# Reshaping a minibinder against a Shewanella avidin

A phenylalanine sits on a loop of the avidin/streptavidin protein from Shewanella denitrificans, and several side chains of a 68-residue minibinder gathered around its ring in the starting model. Nearby lay a pocket lined with tryptophans and polar groups. Every structure and binding outcome described here came from computation, and none was measured experimentally.

Target sequence: MAMAQELTAMSAWVNQDGSTLYINSINAQGELTGSYINRAAGFACQNSPYPVNGWVFGTAISFSTKWLNSVESCNSITSWSGFYINTGGQGKISTLWQLVVNGSSSPSQILKGQDVFSQTSA

Starting binder: QKAKFTPEEKEALKEAARKARRKGKTITAKVKLIGREFTLEFDKDGYLTAVNSLEATPSILQVLREDQ

Predicted complex (target, then binder):
């Protein structure tokens, strides 16, 4: 019998590049808070936490970070939109993301990509 | 903080953007940065529009915006 997992507070998620999303809290209205750590060695804005805010509605999720903390700024915002599923007993969040650099003035300057997160131990 | 790209890596990024402009169409380029291969998409004007790694994206953009 497979047990369904859900998006919960105090959970940790690792994407295909090794970066980690931490979901710290989800309130009764579905507002989430957390942090994101870029784990790509040698790149900007890595190995320190950036604040995350967003929403959970059942299996639907969205969250964003501003790439500014006490360590480093990458002068941009990333937003993820996606959904939770359980695949073979593994919780996953499949997302599309967009990144916008401060000062962009054309839709063509909205960068896009995909992230898939797998749940891990917090 | 600046990414630790070599001059060769920076030039490869800039050349991909220039290639898109020369061809006047969307292109996909594979570029090796810091020992990893990335797939980038550029539009017909040479603007980066997609990257298969969020983690690398701000660093790549920093280099490409230096060339503009």
């Amino acid at each position: 019998m497979a047990m369904a997992q859900e998006l919960t507070a105090m959970s940790a998620w690792v994407n295909q590049d090794g970066s980690t999303l931490y979901i710290n809290s989800i309130n009764a209205q579905g507002e989430l808070t957390g942090s994101y750590i870029n784990r790509a060695a040698g790149f900007a804005c890595q190995n320190s936490p950036y604040p995350v805010n967003g929403w959970v509605f059942g299996t639907a999720i969205s969250f964003s970070t501003k790439w500014l903390n006490s360590v480093e700024s990458c002068n941009s915002i990333t937003s993820w939109s996606g959904f939770y599923i359980n695949t073979g007993g593994q919780g996953k969040i499949s997302t599309l993301w967009q990144l916008v650099v401060n000062g962009s003035s054309s839709p063509s300057q909205i960068l896009k990509g995909q992230d898939v997160f797998s749940q891990t131990s917090a | 903080q600046k990414a630790k790209f070599t001059p060769e890596e920076k030039e490869a990024l800039k050349e991909a953007a220039r290639k898109a402009r020369r061809k006047g169409k969307t292109i996909t380029a594979k570029v090796k940065l810091i020992g990893r291969e990335f797939t980038l998409e550029f539009d017909k004007d040479g603007y980066l529009t997609a990257v298969n790694s969020l983690e690398a994206t701000p660093s790549i953009l920093q280099v490409l915006r230096e060339d503009q």

That phenylalanine, target F43, touched binder F5, I34, F38 and A56. The binder's second helix presented L54 and E55 to the pocket, while its third strand paired with the backbone of target K112. Each variant was made from the running best, initially this starting design, and compared with it. All replacements were in the binder.

## A56->I

Binder A56, in the second helix, rested against target F43. Isoleucine was predicted to impair binding severely. The variant could not be placed reliably on the target, so its contacts were unknown, but a branched side chain may have needed more room than the alanine methyl group had occupied.

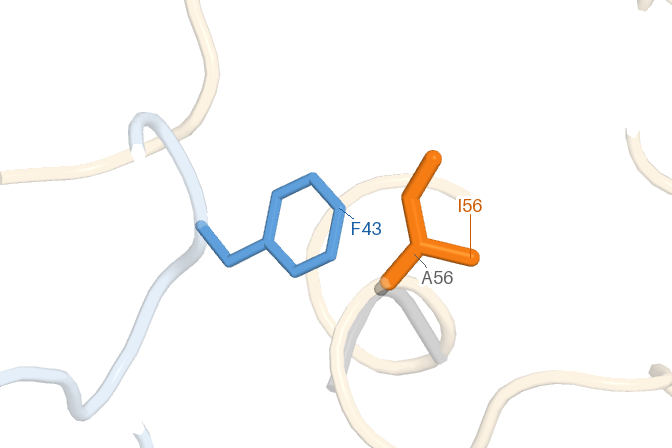
A56->I beside target F43, with the old side chain in gray, the new one in orange and the target in blue. Only one of the repeated predictions is pictured each time, with dashes for its possible hydrogen bonds; a bond that most other predictions lack is treated as absent in the text.

## E55->D + P58->F + L61->K

In the same helix, binder E55 hydrogen-bonded to target N15, S19 and Y36, P58 touched target C74 and L99, and L61 met target L111. Together, the replacements were predicted to impair binding. D55 lost the bond to target N15, although F58 added contacts with target A44, C45 and W67, and K61 reached target V101. Touching more of the target did not ensure a better result. A charge beside hydrophobic residues was one possible cost, but no replacement was isolated.

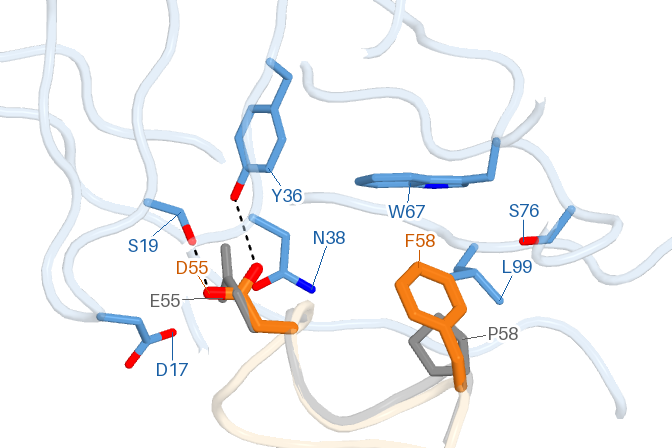
E55->D + P58->F among target D17, S19, Y36, N38, W67 and L99.

## T49->E

Binder T49, in the third strand, formed a backbone hydrogen bond with target K112. Glutamate was predicted to impair binding greatly. The backbone bond survived, and elsewhere binder R65 lost its contact with target V101. These small differences did not explain so large an effect.

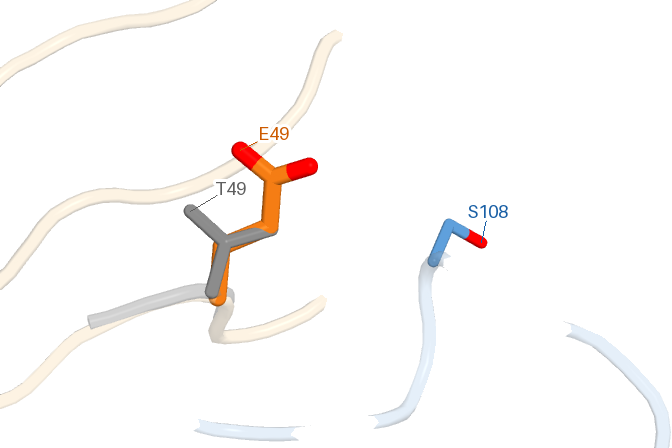
T49->E near target S108.

## T49->I + N52->M + E55->N

Binder T49 paired with target K112, loop residue N52 grazed target D17, and E55 bonded to target N15, S19 and Y36. The combination was predicted to impair binding sharply, and no dependable arrangement of the complex emerged. Exchanging a carboxylate for an amide might have upset the polar network, though either accompanying replacement could also have been responsible.

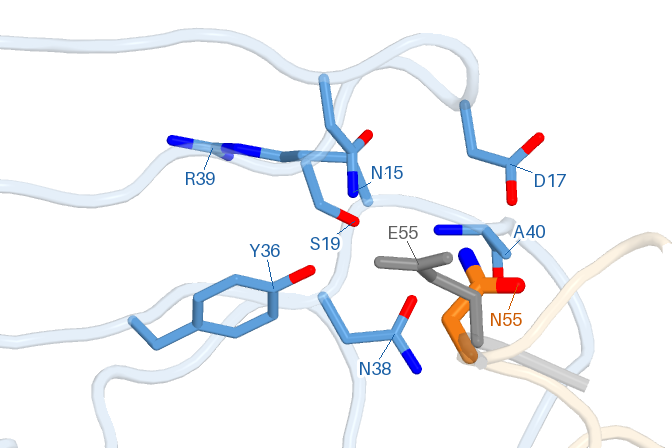
E55->N laid onto the earlier design's pose, with target N15, D17, S19, Y36 and N38.

## T49->V + A50->S + L54->P

Binder strand residues T49 and A50 lay along target K112, while L54 nestled among target T78, W80, W97 and L99. This set was predicted to impair binding severely, leaving the binder's placement uncertain. Proline restricts the backbone and would fill less of the pocket, making it a plausible but unproven cause.

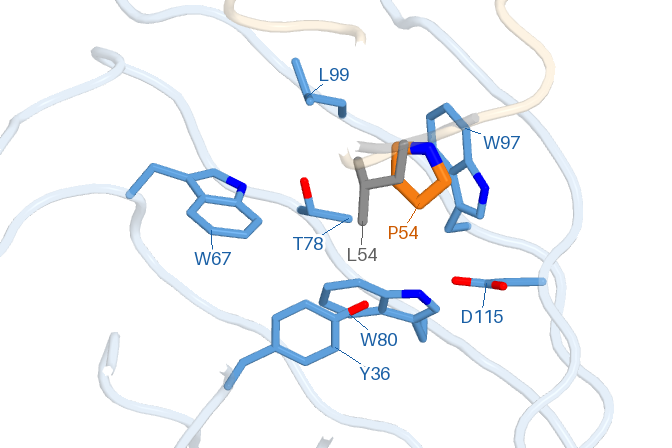
L54->P amid target Y36, W67, T78, W80, W97 and L99.

## L48->A + L54->M + E55->D

Binder loop residue L48 touched target L111, L54 occupied the tryptophan pocket, and E55 bonded to target N15, S19 and Y36. These replacements were predicted to improve binding, and all were carried forward into the new running best.

A48 only brushed target S108 and L111. M54 gave up target L99 but reached Y36 and W67 while retaining T78, W80 and W97. D55 preserved the hydrogen bonds of E55. Binder T57 also gained contacts with target W97 and L111, and binder S59 with target F43.

Methionine's flexible, sulfur-containing chain may have suited the aromatic walls, although the gain belonged to the whole set. E55->D had also appeared in an unfavorable combination, showing how little a grouped result says about one member.

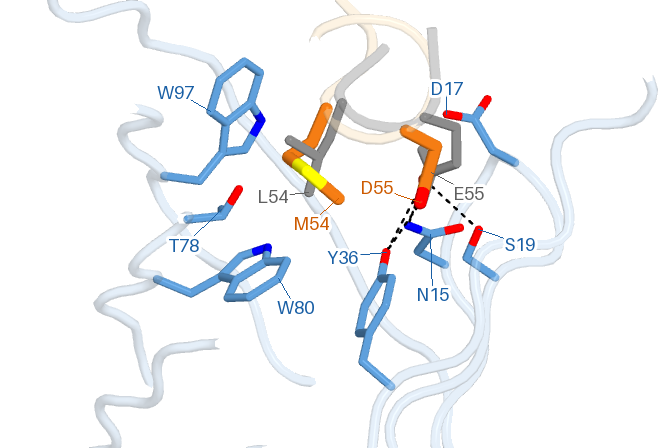
L54->M + E55->D with target N15, D17, S19, Y36, T78, W80 and W97.

## S59->R

Binder S59, in the second helix, touched target F43 and hydrogen-bonded to the backbone of target A44. Arginine here was predicted to impair binding greatly. It kept the F43 contact but lost the bond. Binder Q1 and K4 also lost their bonds to target E72 and G42, and binder T57 parted from target W97. The long side chain probably disturbed how the binder sat against the target's loops.

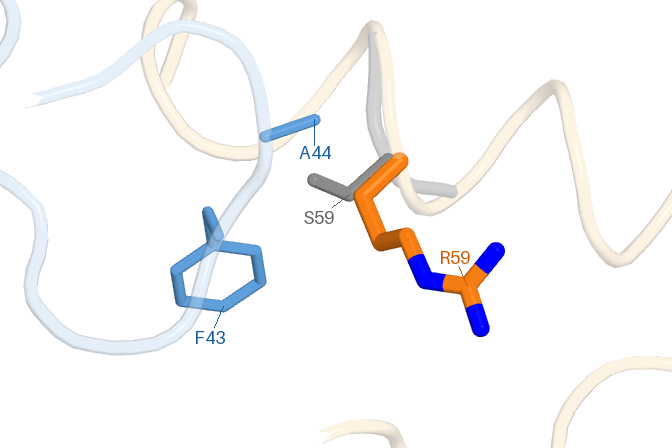
S59->R beside target F43 and A44.

## D55->S

Binder D55 bonded to target N15, S19 and Y36, despite lying near the negative charges of target D17 and D115. The change to serine was predicted to impair binding. S55 bonded to target D17 and S19 and kept the backbone bond to N38, but no longer reached N15 or Y36. The fuller hydrogen-bond network apparently outweighed any relief from charge repulsion.

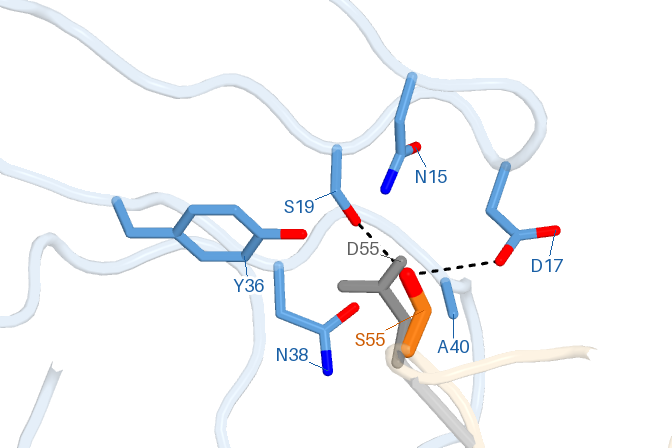
D55->S among target N15, D17, S19, Y36, N38 and A40.

## Q1->E

At the binder's amino terminus, Q1 leaned against target E72 and made a backbone hydrogen bond to it. Predicted binding was essentially unchanged with glutamate, and the running best retained Q1. E1 lost the packing but kept the bond, which presumably depended little on the side chain.

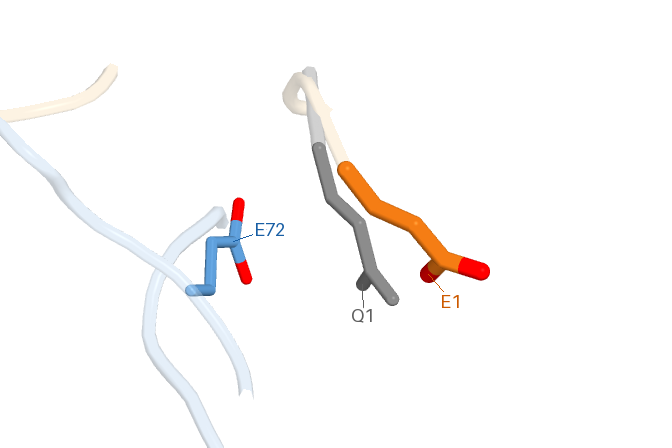
Q1->E next to target E72.

## D55->Y

The carboxylate of binder D55 sat within the polar cluster of target N15, S19 and Y36. Tyrosine was predicted to impair binding drastically. No trustworthy model of the complex resulted. Although tyrosine can form hydrogen bonds, its ring was probably too bulky for a space that had accommodated aspartate and glutamate.

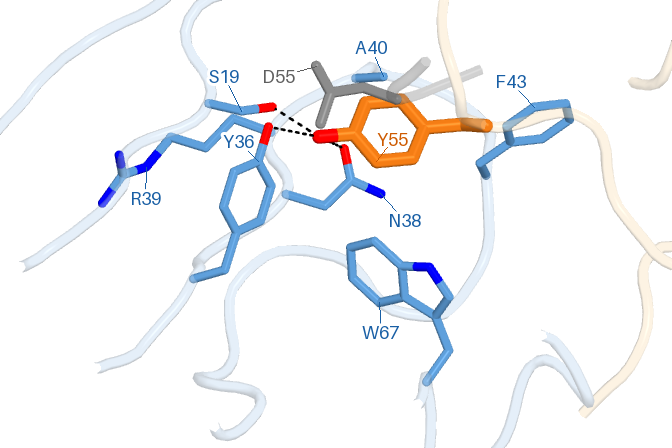
D55->Y with target S19, Y36, N38, F43 and W67.

## S53->K

Binder S53, in the loop just before the second helix, hydrogen-bonded to target D17. Introducing lysine was predicted to impair binding severely, and the new contacts could not be established. Lysine might in principle pair with aspartate, but its length may have been hard to accommodate so close to the pocket.

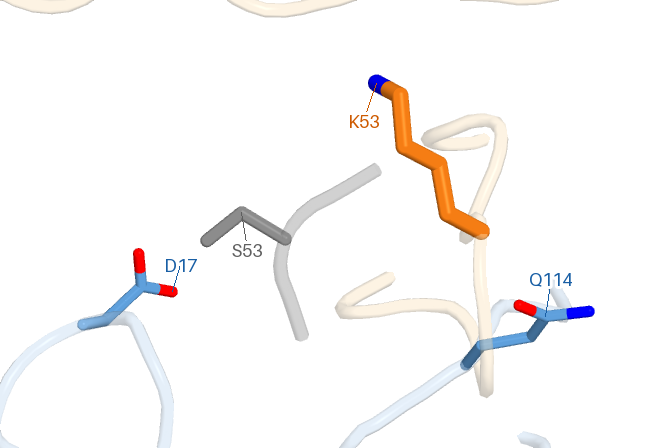
S53->K laid onto the earlier design's pose, near target D17 and Q114.

## Q62->E

Farther along the second helix, binder Q62 made only glancing contact with target A44 and C74. Glutamate was predicted to leave binding about the same and was not kept. E62 had no consistent partner on the target, suggesting that this position contributed little.

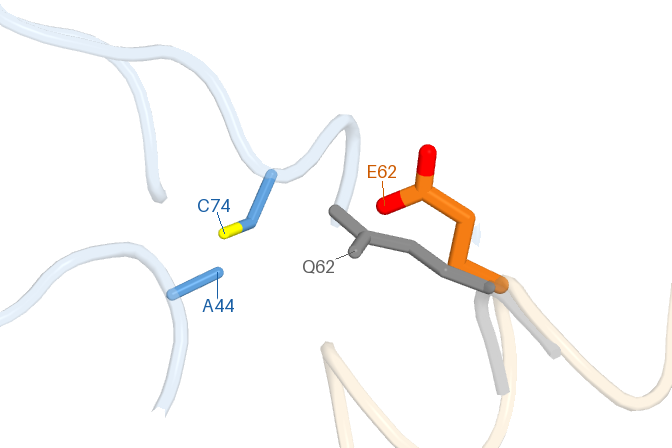
Q62->E near target A44 and C74.

## S53->I

Binder S53 offered target D17 a hydrogen bond from a small polar residue. With isoleucine in its place, the variant was predicted to impair binding greatly and had no well-defined position on the target. Isoleucine and lysine differ chemically, but both are larger than serine and lack its hydroxyl, so crowding or loss of that bond could explain both results.

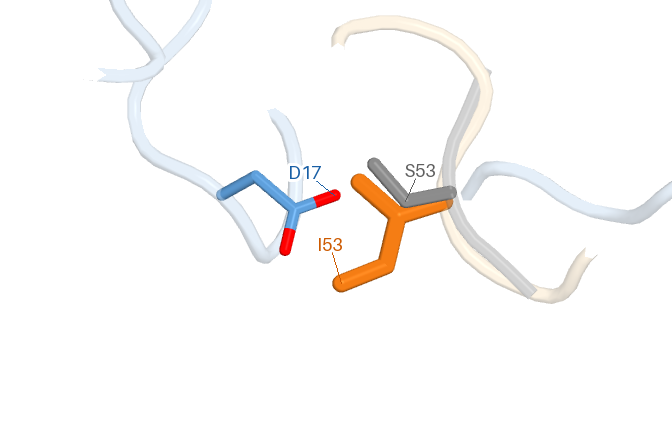
S53->I beside target D17.

## F38->L + A48->V + L61->R

Binder F38, in the second strand, touched target F43. A48 skimmed target S108 and L111, and L61 lay against target V101 and L111. Replacing them together was predicted to impair binding sharply, with no reliable contacts to inspect. Losing an aromatic partner for F43 or putting a charge on a hydrophobic patch could have contributed, but these effects were not separated.

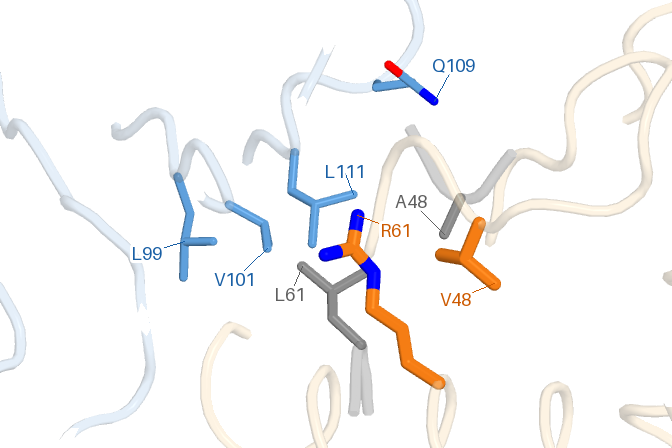
A48->V + L61->R with target L99, V101, Q109 and L111.

## L61->I

From the second helix, binder L61 covered target V101 and L111. Isoleucine was predicted to improve binding, and this variant became the running best. I61 touched the same residues, while binder R65 gained a hydrogen bond to the backbone of target Q109. Because this replacement stood alone, it could be credited with the gain. Moving the side chain's branch point may have seated the helix better while preserving the hydrophobic contact.

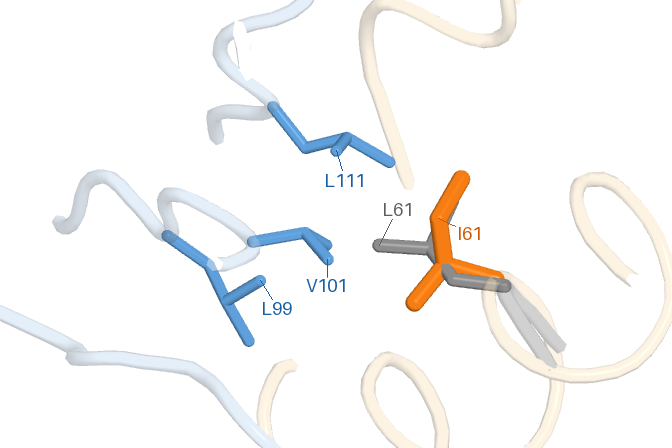
L61->I against target L99, V101 and L111.

## Q1->N + Y47->F + M54->L

Binder Q1 bonded to target E72, loop residue Y47 rested on target Q109, and M54 filled the aromatic pocket. The set was predicted to impair binding severely, and its bound arrangement was unresolved. Leucine had occupied this pocket in the starting design, so its return was not an obvious explanation by itself.

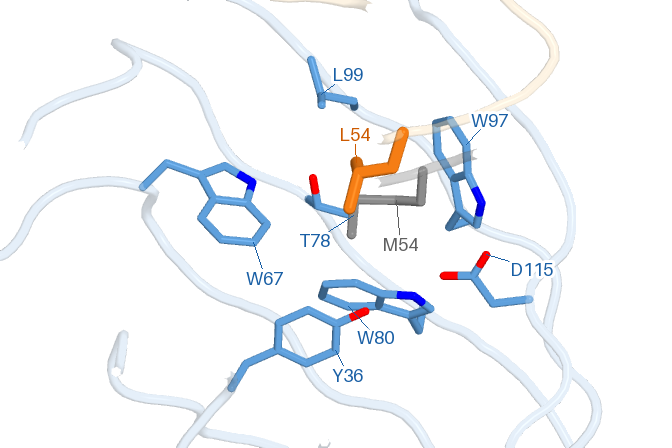
M54->L amid target Y36, W67, T78, W80, W97 and L99.

## F5->E + A50->W + S53->Q

Binder loop residue F5 contacted target F43, A50 lightly touched target K112, and S53 bonded to target D17. In combination, the replacements were predicted to impair binding greatly. The model settled on no credible placement. Enlarging residue 53 fitted the earlier pattern, although the lost ring at position 5 and the added bulk at 50 were also possible causes.

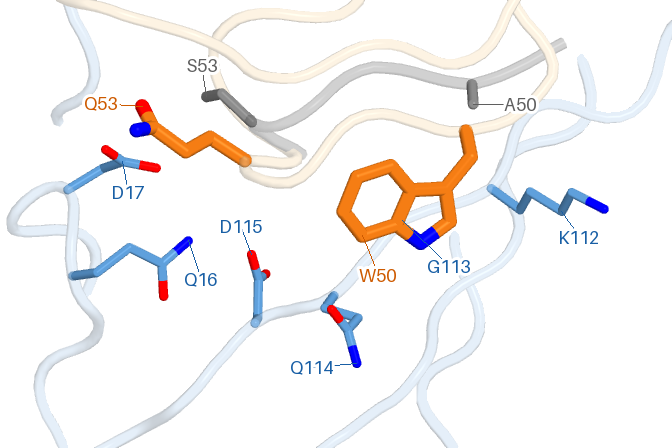
A50->W + S53->Q near target Q16, D17, K112, G113, Q114 and D115.

## M54->Q

Binder M54 was surrounded by target Y36, W67, T78, W80 and W97. Glutamine was predicted to impair binding by a large margin. Q54 gained a hydrogen bond to target T78 but lost contact with Y36 and W67, and binder R65 lost its bond to target Q109. Since the two side chains are similar in length, the likely cost was burying a polar amide among aromatic rings.

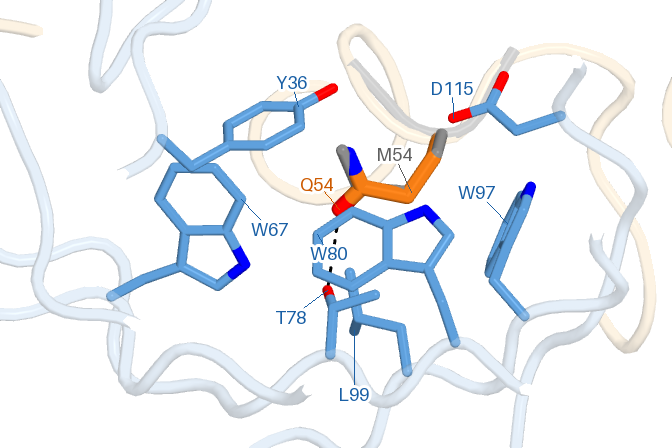
M54->Q among target Y36, W67, T78, W80 and W97.

## Q68->R

At the binder's carboxyl terminus, Q68 had no lasting contact with the target. Arginine made little difference to predicted binding and was not carried forward. R68 likewise found no regular partner. Binder R65 lost its bond to target Q109, suggesting that this bond alone had not accounted for the benefit of L61->I.

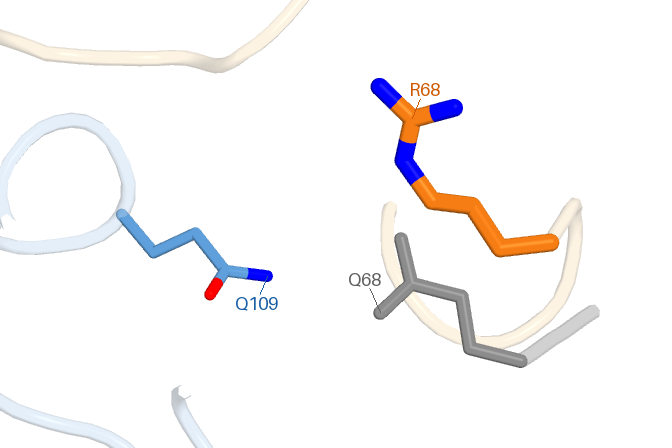
Q68->R with target Q109.

## The design carrying L48->A + L54->M + E55->D + L61->I

The best design overall was: QKAKFTPEEKEALKEAARKARRKGKTITAKVKLIGREFTLEFDKDGYATAVNSMDATPSIIQVLREDQ

Together, its replacements were predicted to improve binding greatly over the start, and its interface was modelled with confidence.

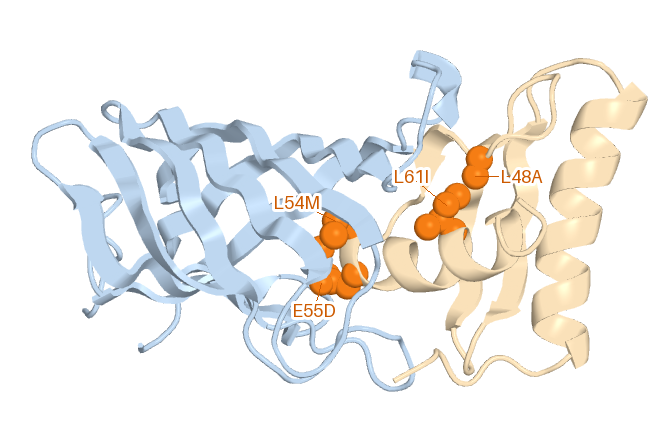
The whole final complex, with the target in pale blue, the binder in pale orange and side chains that differ from the start as orange spheres.

## What this target wants from a binder

The predictions favored a hydrophobic side chain next to an acidic one in the pocket. Methionine at binder position 54 met target Y36, W67, T78, W80 and W97, while aspartate at 55 bonded to target N15, S19 and Y36. They arrived together with A48, so their separate advantages over leucine and glutamate remained unknown.

Around the pocket, the predictions favored small binder residues: serine at 53 to bond with target D17, alanine at 56 against target F43, and serine at 59 to bond with the backbone of target A44. Isoleucine at 61 suited target V101 and L111. The best design also kept binder F5, I34 and F38 around target F43, and paired binder T49 and V51 with the backbone of target K112. Binder positions 1, 62 and 68 tolerated the single replacements tried.

The models disfavored glutamine at 54, serine or tyrosine at 55, glutamate at 49, and added bulk at 53, 56 or 59. Positive charge at 61 also looked worth avoiding, though that evidence came only from combined replacements.